A lone tryptophan sits in a loop of this binding site, among leucines, glycines and a few arginines. The target is a pleckstrin homology (PH) domain-containing protein from Georgenia, and the binder is a helical minibinder of 72 residues.

Target sequence: MWGMTTAHVTADTLQVRFTRREKIAGLVRDIDLPLAAIRDAQVVPDGLAATHGLRAPGLGLPGYRKIGTWRRPGHRTVVSVSRGRPAVQIAADHPRLDGLLLDVSDPEQLVAAIHGR

Starting binder: QEREEFRKIIREAARIIYEAYRLSEDYRELLNMYMLQLQMLEEDNDYEGAKELLEHLKKVKEAIEKEKEEAQ

All structures and outcomes here are computed predictions, and none has been checked by experiment.

At the start, the binder's second helix lays L30 and M33 against target W2 and L59, while its Y34 and Q37 hydrogen-bond to the target backbone. Binder D26 and Y27, in the preceding loop, meet target R20 and R21, and the third helix runs past target R55, L27 and I24. Each variant mutates the running best binder, and its mutations carry forward only if it takes that place.

## Variant 1: K59R

When introduced into this binder, K59R has no appreciable effect on predicted binding. Arginine rests against target L27 as lysine does, keeping a long, positive side chain on the third helix. The starting design remains the running best.

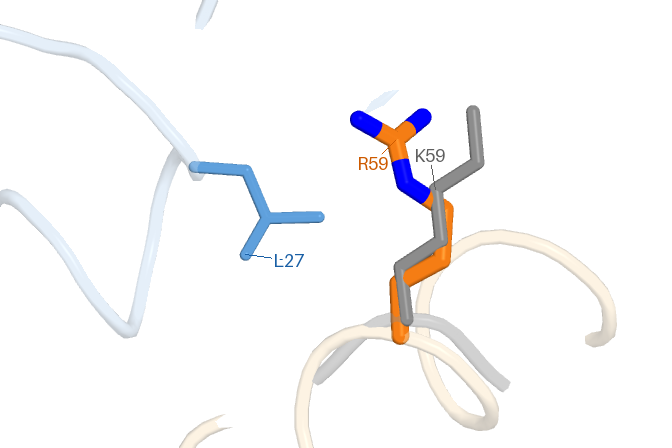
K59R beside target L27, with the old side chain gray, the new one orange and target residues blue. Here and below, any dashes link polar atoms that lie close in one sampled model; the discussion ignores those that don't recur across predictions.

## Variant 2: L53M

If the binder is edited by L53M, it is expected to bind about as strongly. Leucine only grazes target G58 and methionine makes no lasting contact, so this hydrophobic swap changes little and is not kept.

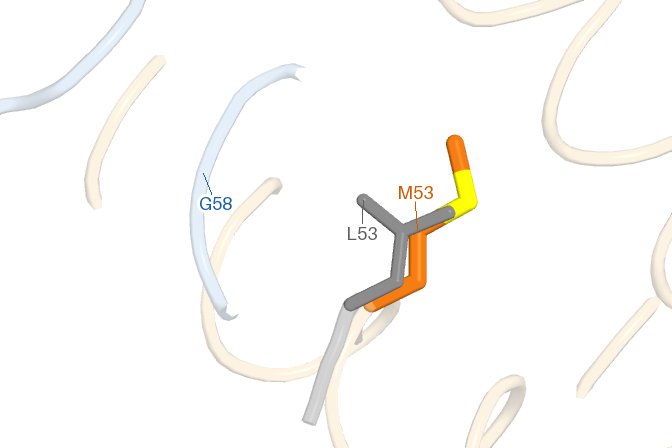
L53M near target G58.

## Variant 3: Y34V

For Y34V, the prediction is weakened binding relative to the running best. Tyrosine hydrogen-bonds to the backbone of target A25 and lies against target L59. The variant cannot be placed reliably, but a short, nonpolar valine side chain could not supply that bond.

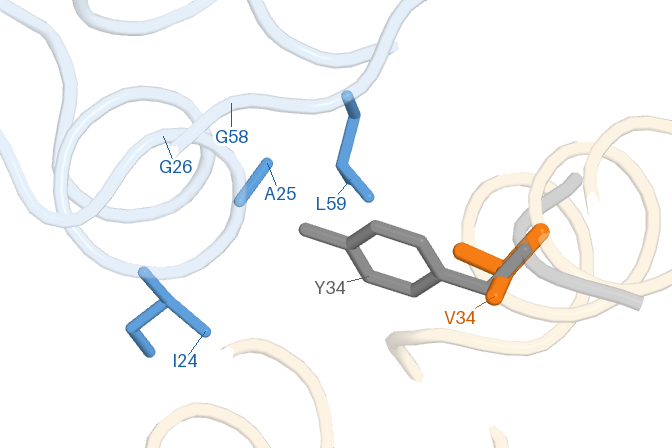
Y34V with target A25, G26, G58 and L59.

## Variant 4: D26W, E29W and L30W

Set against the running best, the D26W, E29W and L30W variant is a far weaker predicted binder. Beforehand, binder D26 forms a salt bridge with target R20, binder E29 skims the surface, and binder L30 nestles among target W2, I24, A25 and L59. No dependable pose emerges afterward. Lost charge pairing and crowding are both plausible, with no single tryptophan isolated as the cause.

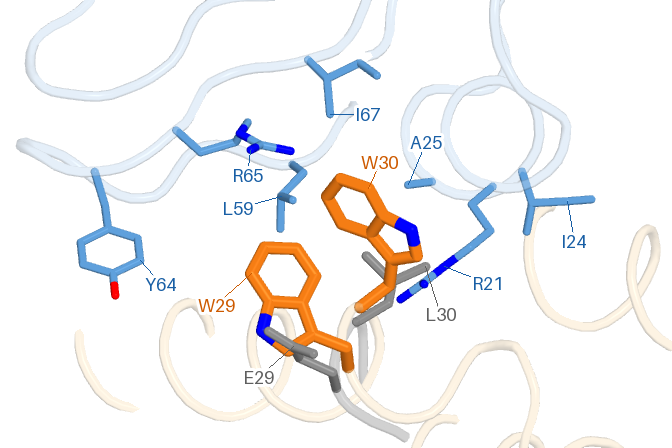
L30W and E29W with target R21, I24, A25, L59 and Y64.

## Variant 5: K59W

Here K59W sharply lowers predicted binding. Lysine leans on target L27, whereas the tryptophan variant finds no settled placement. Since arginine is tolerated, the position may suit a flexible, charged chain better than a broad, rigid ring.

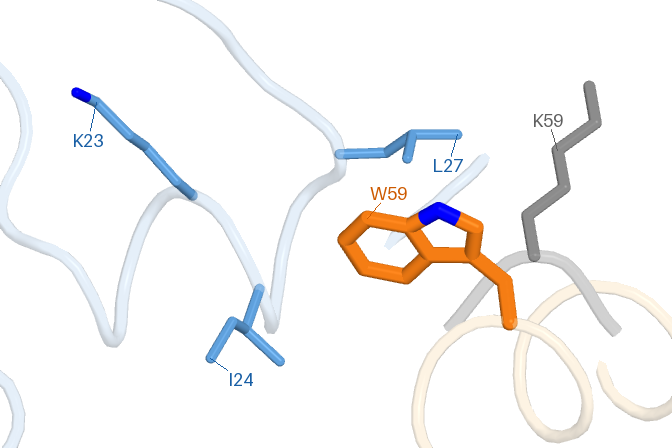
K59W with target K23, I24 and L27.

## Variant 6: Q37H

Per the model, Q37H probably impairs recognition of the target. Glutamine hydrogen-bonds to the backbone of target G58 and G60, where the absence of side chains allows a close approach. The variant's pose is uncertain, but histidine may lack the reach and flexibility to do the same.

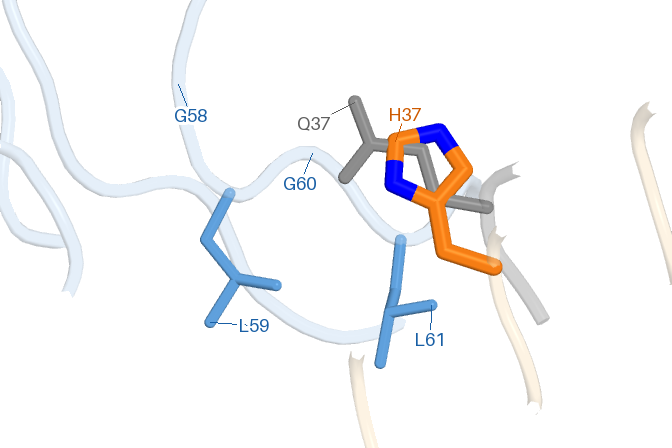
Q37H beside target G58, L59, G60 and L61.

## Variant 7: L30V and M33L

Introduced together, L30V and M33L improve predicted binding. Binder V30 keeps target W2 and A25 as neighbors, giving up target I24 and L59 and picking up R21. Binder L33 covers the same target patch as methionine: W2, L59, L61 and Y64. Nearby, binder Y34 gains a hydrogen bond to the backbone of target L59, and binder Y27 settles against target R20.

More compact hydrophobic side chains may let the helix seat better, though neither mutation is tested alone. This variant becomes the running best.

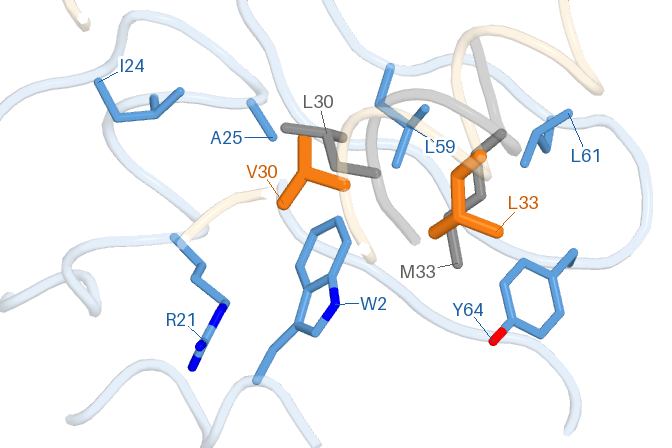
L30V and M33L among target W2, R21, A25, L59, L61 and Y64.

## Variant 8: Q37E, L53S and K59R

If the binder takes Q37E, L53S and K59R, it is expected to bind more strongly. Binder E37 retains glutamine's hydrogen bond to the backbone of target G60 and adds a salt bridge with target R55. Binder S53 brushes that arginine, where leucine had no steady contact, and binder R59 reaches target P57 as well as L27. Binder G49 gains a backbone hydrogen bond to target R55, although binder Y34 and H56 lose bonds to the backbone of target L59 and A25, respectively.

The new charge pair is a likely contributor, but its share is not isolated. All three mutations enter the running best.

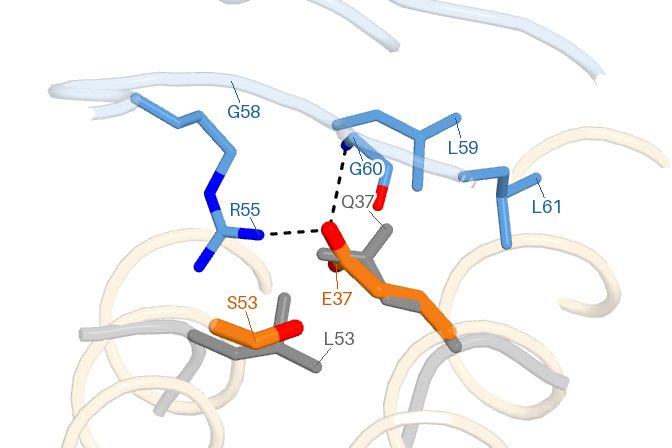
Q37E and L53S with target R55, G58, L59, G60 and L61.

## Variant 9: E29N, R59F and E67L

For E29N, R59F and E67L, the computed call is greatly weakened binding. In the running best, binder E29 hydrogen-bonds to target W2, binder R59 lies on target L27 and P57, and binder E67 pairs with target R20. The variant has no trustworthy pose. Leucine cannot keep the salt bridge, and phenylalanine recalls the aromatic K59W, but any of the three could be responsible.

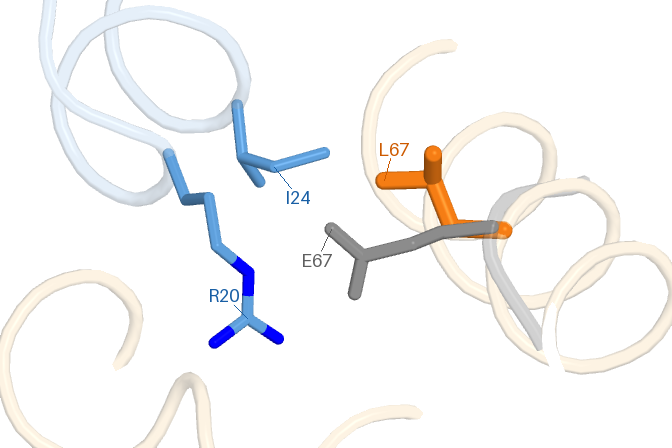
E67L near target R20 and I24, with the variant laid onto the earlier design's pose.

## Variant 10: Y34H

The Y34H variant, set against the running best, is predicted to be a far stronger binder. Like tyrosine, histidine hydrogen-bonds to the backbone of target A25 and touches target A25 and L59, so the local contacts do not explain the gain.

Farther away, binder E52 comes to rest on target R55 and A56, and binder S53 hydrogen-bonds to that arginine. Binder E29 loses its bond to target W2, and binder H56 leaves target R55. Perhaps the smaller ring lets the helices settle differently. Y34H joins the running best.

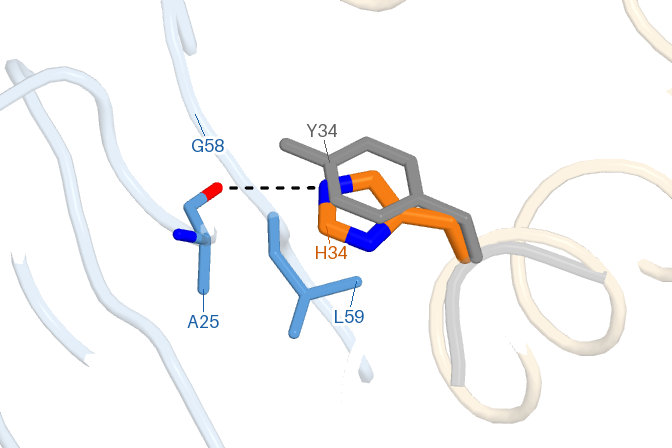
Y34H with target A25, G58 and L59.

## Variant 11: V30Y, E37Y and E52W

Here V30Y, E37Y and E52W lower modelled binding steeply. Aromatic rings replace the compact valine beside target W2 and the glutamates around target R55, and the complex can no longer be placed with confidence. Excess bulk and the loss of the binder's E37 salt bridge may both contribute.

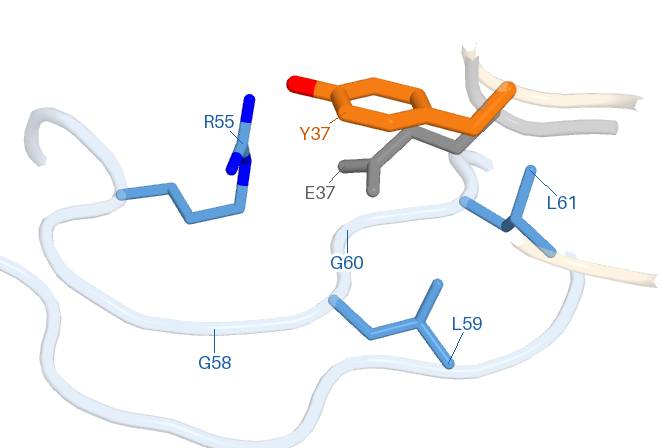
E37Y near target R55, L59, G60 and L61, with the variant laid onto the earlier design's pose.

## Variant 12: A63I

Per the model, A63I probably impairs recognition. Isoleucine presses on target I24, which alanine hardly reaches, and binder H56 and V60 also gain contact with it. However, binder I64 loses that residue, and binder D26 loses its salt bridge with target R20. The extra packing seems to come at the expense of existing interactions.

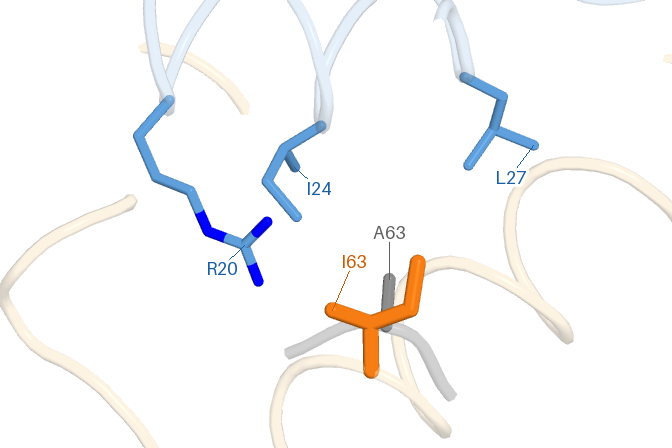
A63I with target R20, I24 and L27.

## Variant 13: E37Q and E52Q

When introduced into this binder, E37Q and E52Q severely impair predicted binding. Binder Q37 still bonds to the backbone of target G60, but offers target R55 a hydrogen bond in place of a salt bridge and loses target L61. Binder Q52 only skims target R55 and A56, where glutamate rested. Because the shapes hardly change, the result points to negative charge near this arginine, without separating the two positions.

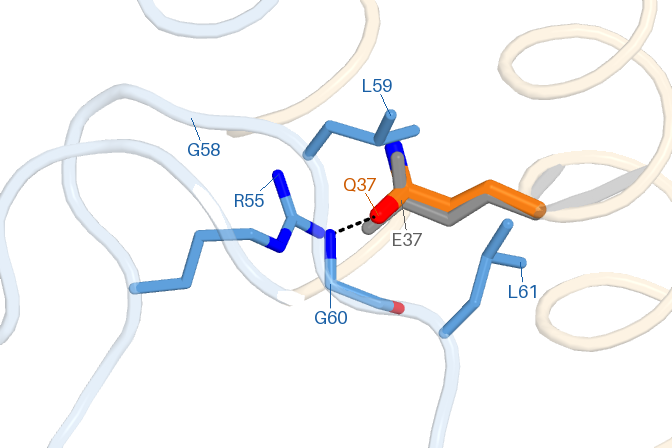
E37Q beside target R55, L59, G60 and L61.

## Variant 14: H34A and L41Y

Edited by H34A and L41Y, the binder is expected to bind less strongly. Alanine gives up histidine's bond to target A25 and scarcely reaches target L59, while binder H56 loses its bond to target G58. Binder Y41 hydrogen-bonds to target R55, which leucine only grazed, but this apparently does not compensate.

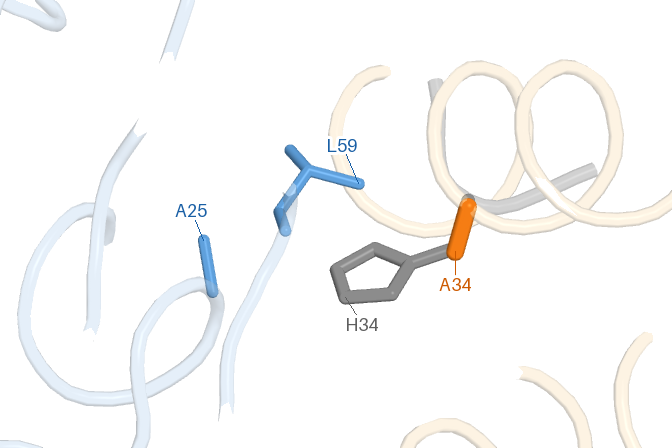
H34A with target A25 and L59.

## Variant 15: Y27I, E37Q and M40F

For Y27I, E37Q and M40F, the prediction is much weaker binding than the running best. Binder I27 keeps target I24 but loses tyrosine's hydrogen bond to target R20 and its packing against target R20 and R21. E37Q again removes the salt bridge with target R55, and binder S53 loses its bond there. Binder F40 adds target L61 to methionine's contact with target P62, but its own effect cannot be separated.

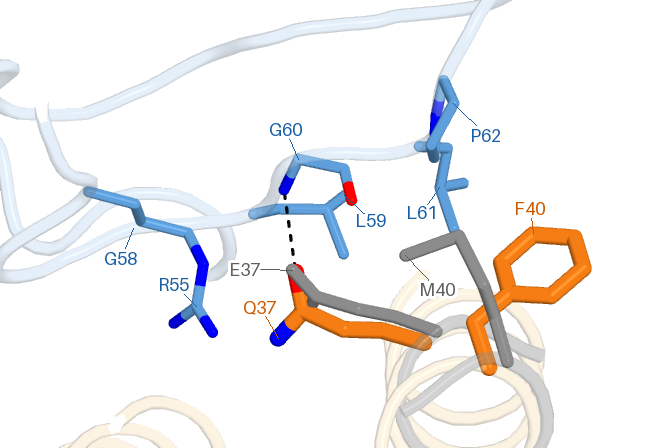
E37Q and M40F with target R55, G60, L61 and P62.

## Variant 16: Y27V and E37Q

Set against the running best, the Y27V and E37Q variant is a far weaker binder in the model. Valine makes only glancing contact with target R20 and I24, which tyrosine covered. Binder Q37 keeps the bond to target G60, but both it and binder S53 let go of target R55. Both mutations may hurt, though the cost of losing tyrosine alone is unknown.

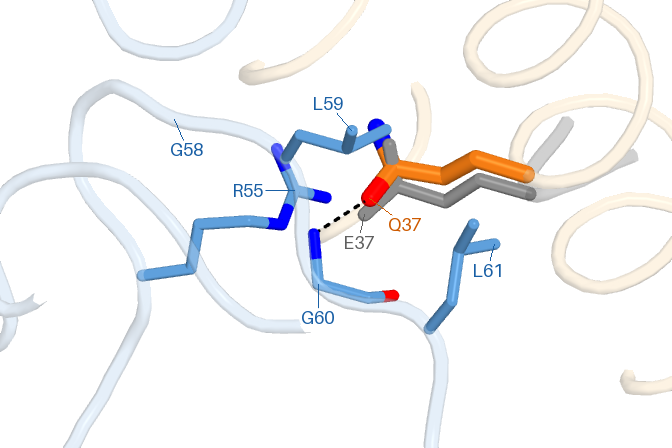
E37Q with target R55, G58, L59 and G60.

## Variant 17: L33W

Here L33W greatly lowers predicted binding. Tryptophan keeps target L61 and Y64 but loses leucine's contacts with target W2 and L59. Binder H34 also parts from target A25, and binder S53 loses its bond to target R55. A patch that accepts methionine or leucine appears too tight for this ring.

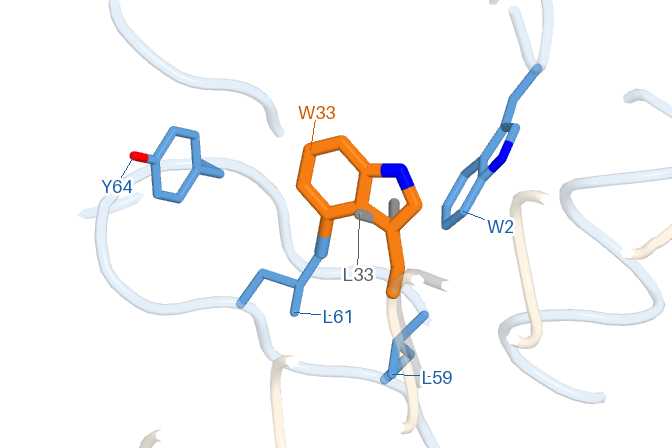
L33W among target W2, L59, L61 and Y64.

## Variant 18: D26Q, G49Q and V60N

Per the model, D26Q, G49Q and V60N probably impair recognition severely. They remove the charge that pairs with target R20, add a side chain where the binder backbone bonds to target R55, and put a polar amide where valine met target L27. Each is a plausible liability, and there is no reliable pose to distinguish them.

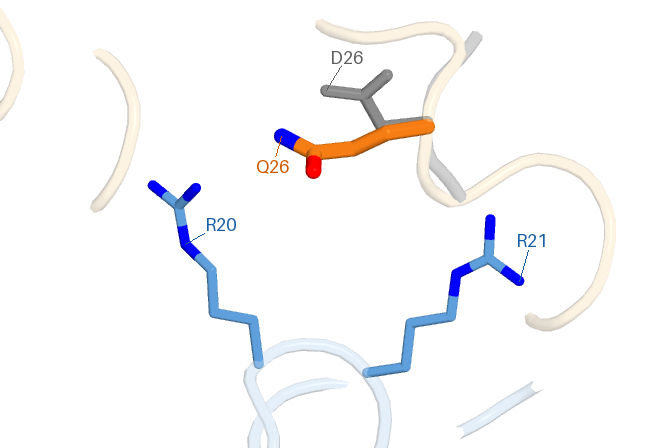
D26Q beside target R20 and R21.

## Variant 19: L36F and E52D

Introduced together, L36F and E52D strongly impair predicted binding. Phenylalanine only brushes target L61, which leucine sat against. Aspartate loses target A56 and hardly reaches target R55, and binder S53 loses its bond to that arginine. Charge is preserved, so side-chain length or shape presumably matters at one or both positions.

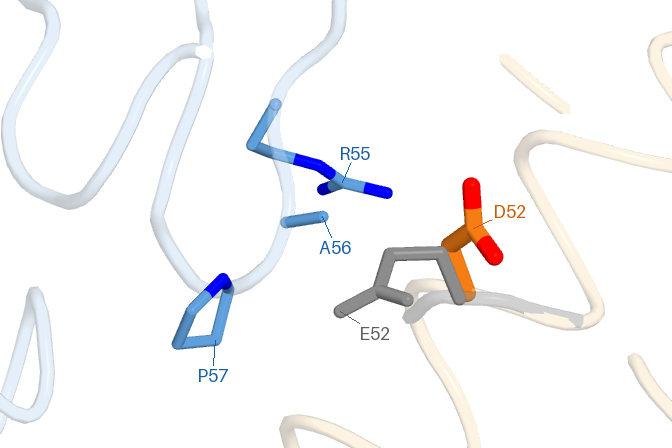
E52D with target R55, A56 and P57.

## What this target wants

The overall best is variant 10, which carries L30V, M33L, Y34H, Q37E, L53S and K59R. It is predicted to bind far better than the start, with a confidently modelled interface.

Final binder: QEREEFRKIIREAARIIYEAYRLSEDYREVLNLHMLELQMLEEDNDYEGAKESLEHLKRVKEAIEKEKEEAQ

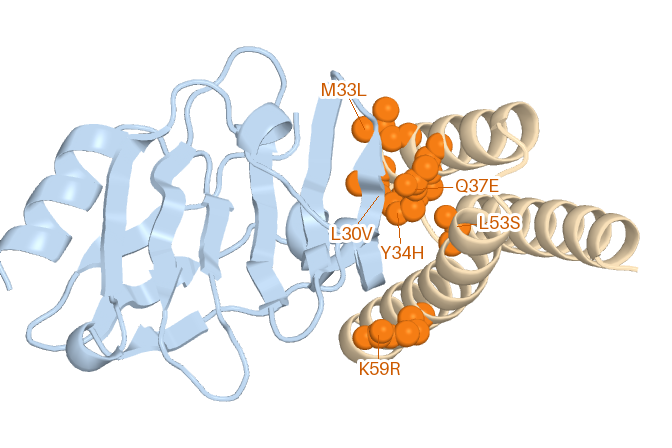
The whole final complex, with the target pale blue, the binder pale orange and side chains that differ from the start as orange spheres.

The predictions favor compact aliphatic side chains at binder positions 30 and 33, facing the target patch around W2 and L59. At binder position 34 they favor a ring that can hydrogen-bond to the backbone of target A25, and histidine gives the only gain traced to a single mutation. Around target R55, the preferred binder arrangement is glutamate at 37 and 52 with small residues at 49 and 53, although that evidence comes from combined mutations.

The best-predicted binder also keeps D26, Y27 and E67 around target R20, hydrophobic L36 and M40 against target L61 and P62, and H56, V60 and a flexible, positive residue at 59 over target L27. The predictions disfavor tryptophan at binder positions 33 and 59, valine at 34, histidine at 37 and isoleucine at 63, along with combinations that crowd the interface with aromatics or neutralize the acids facing the target's arginines.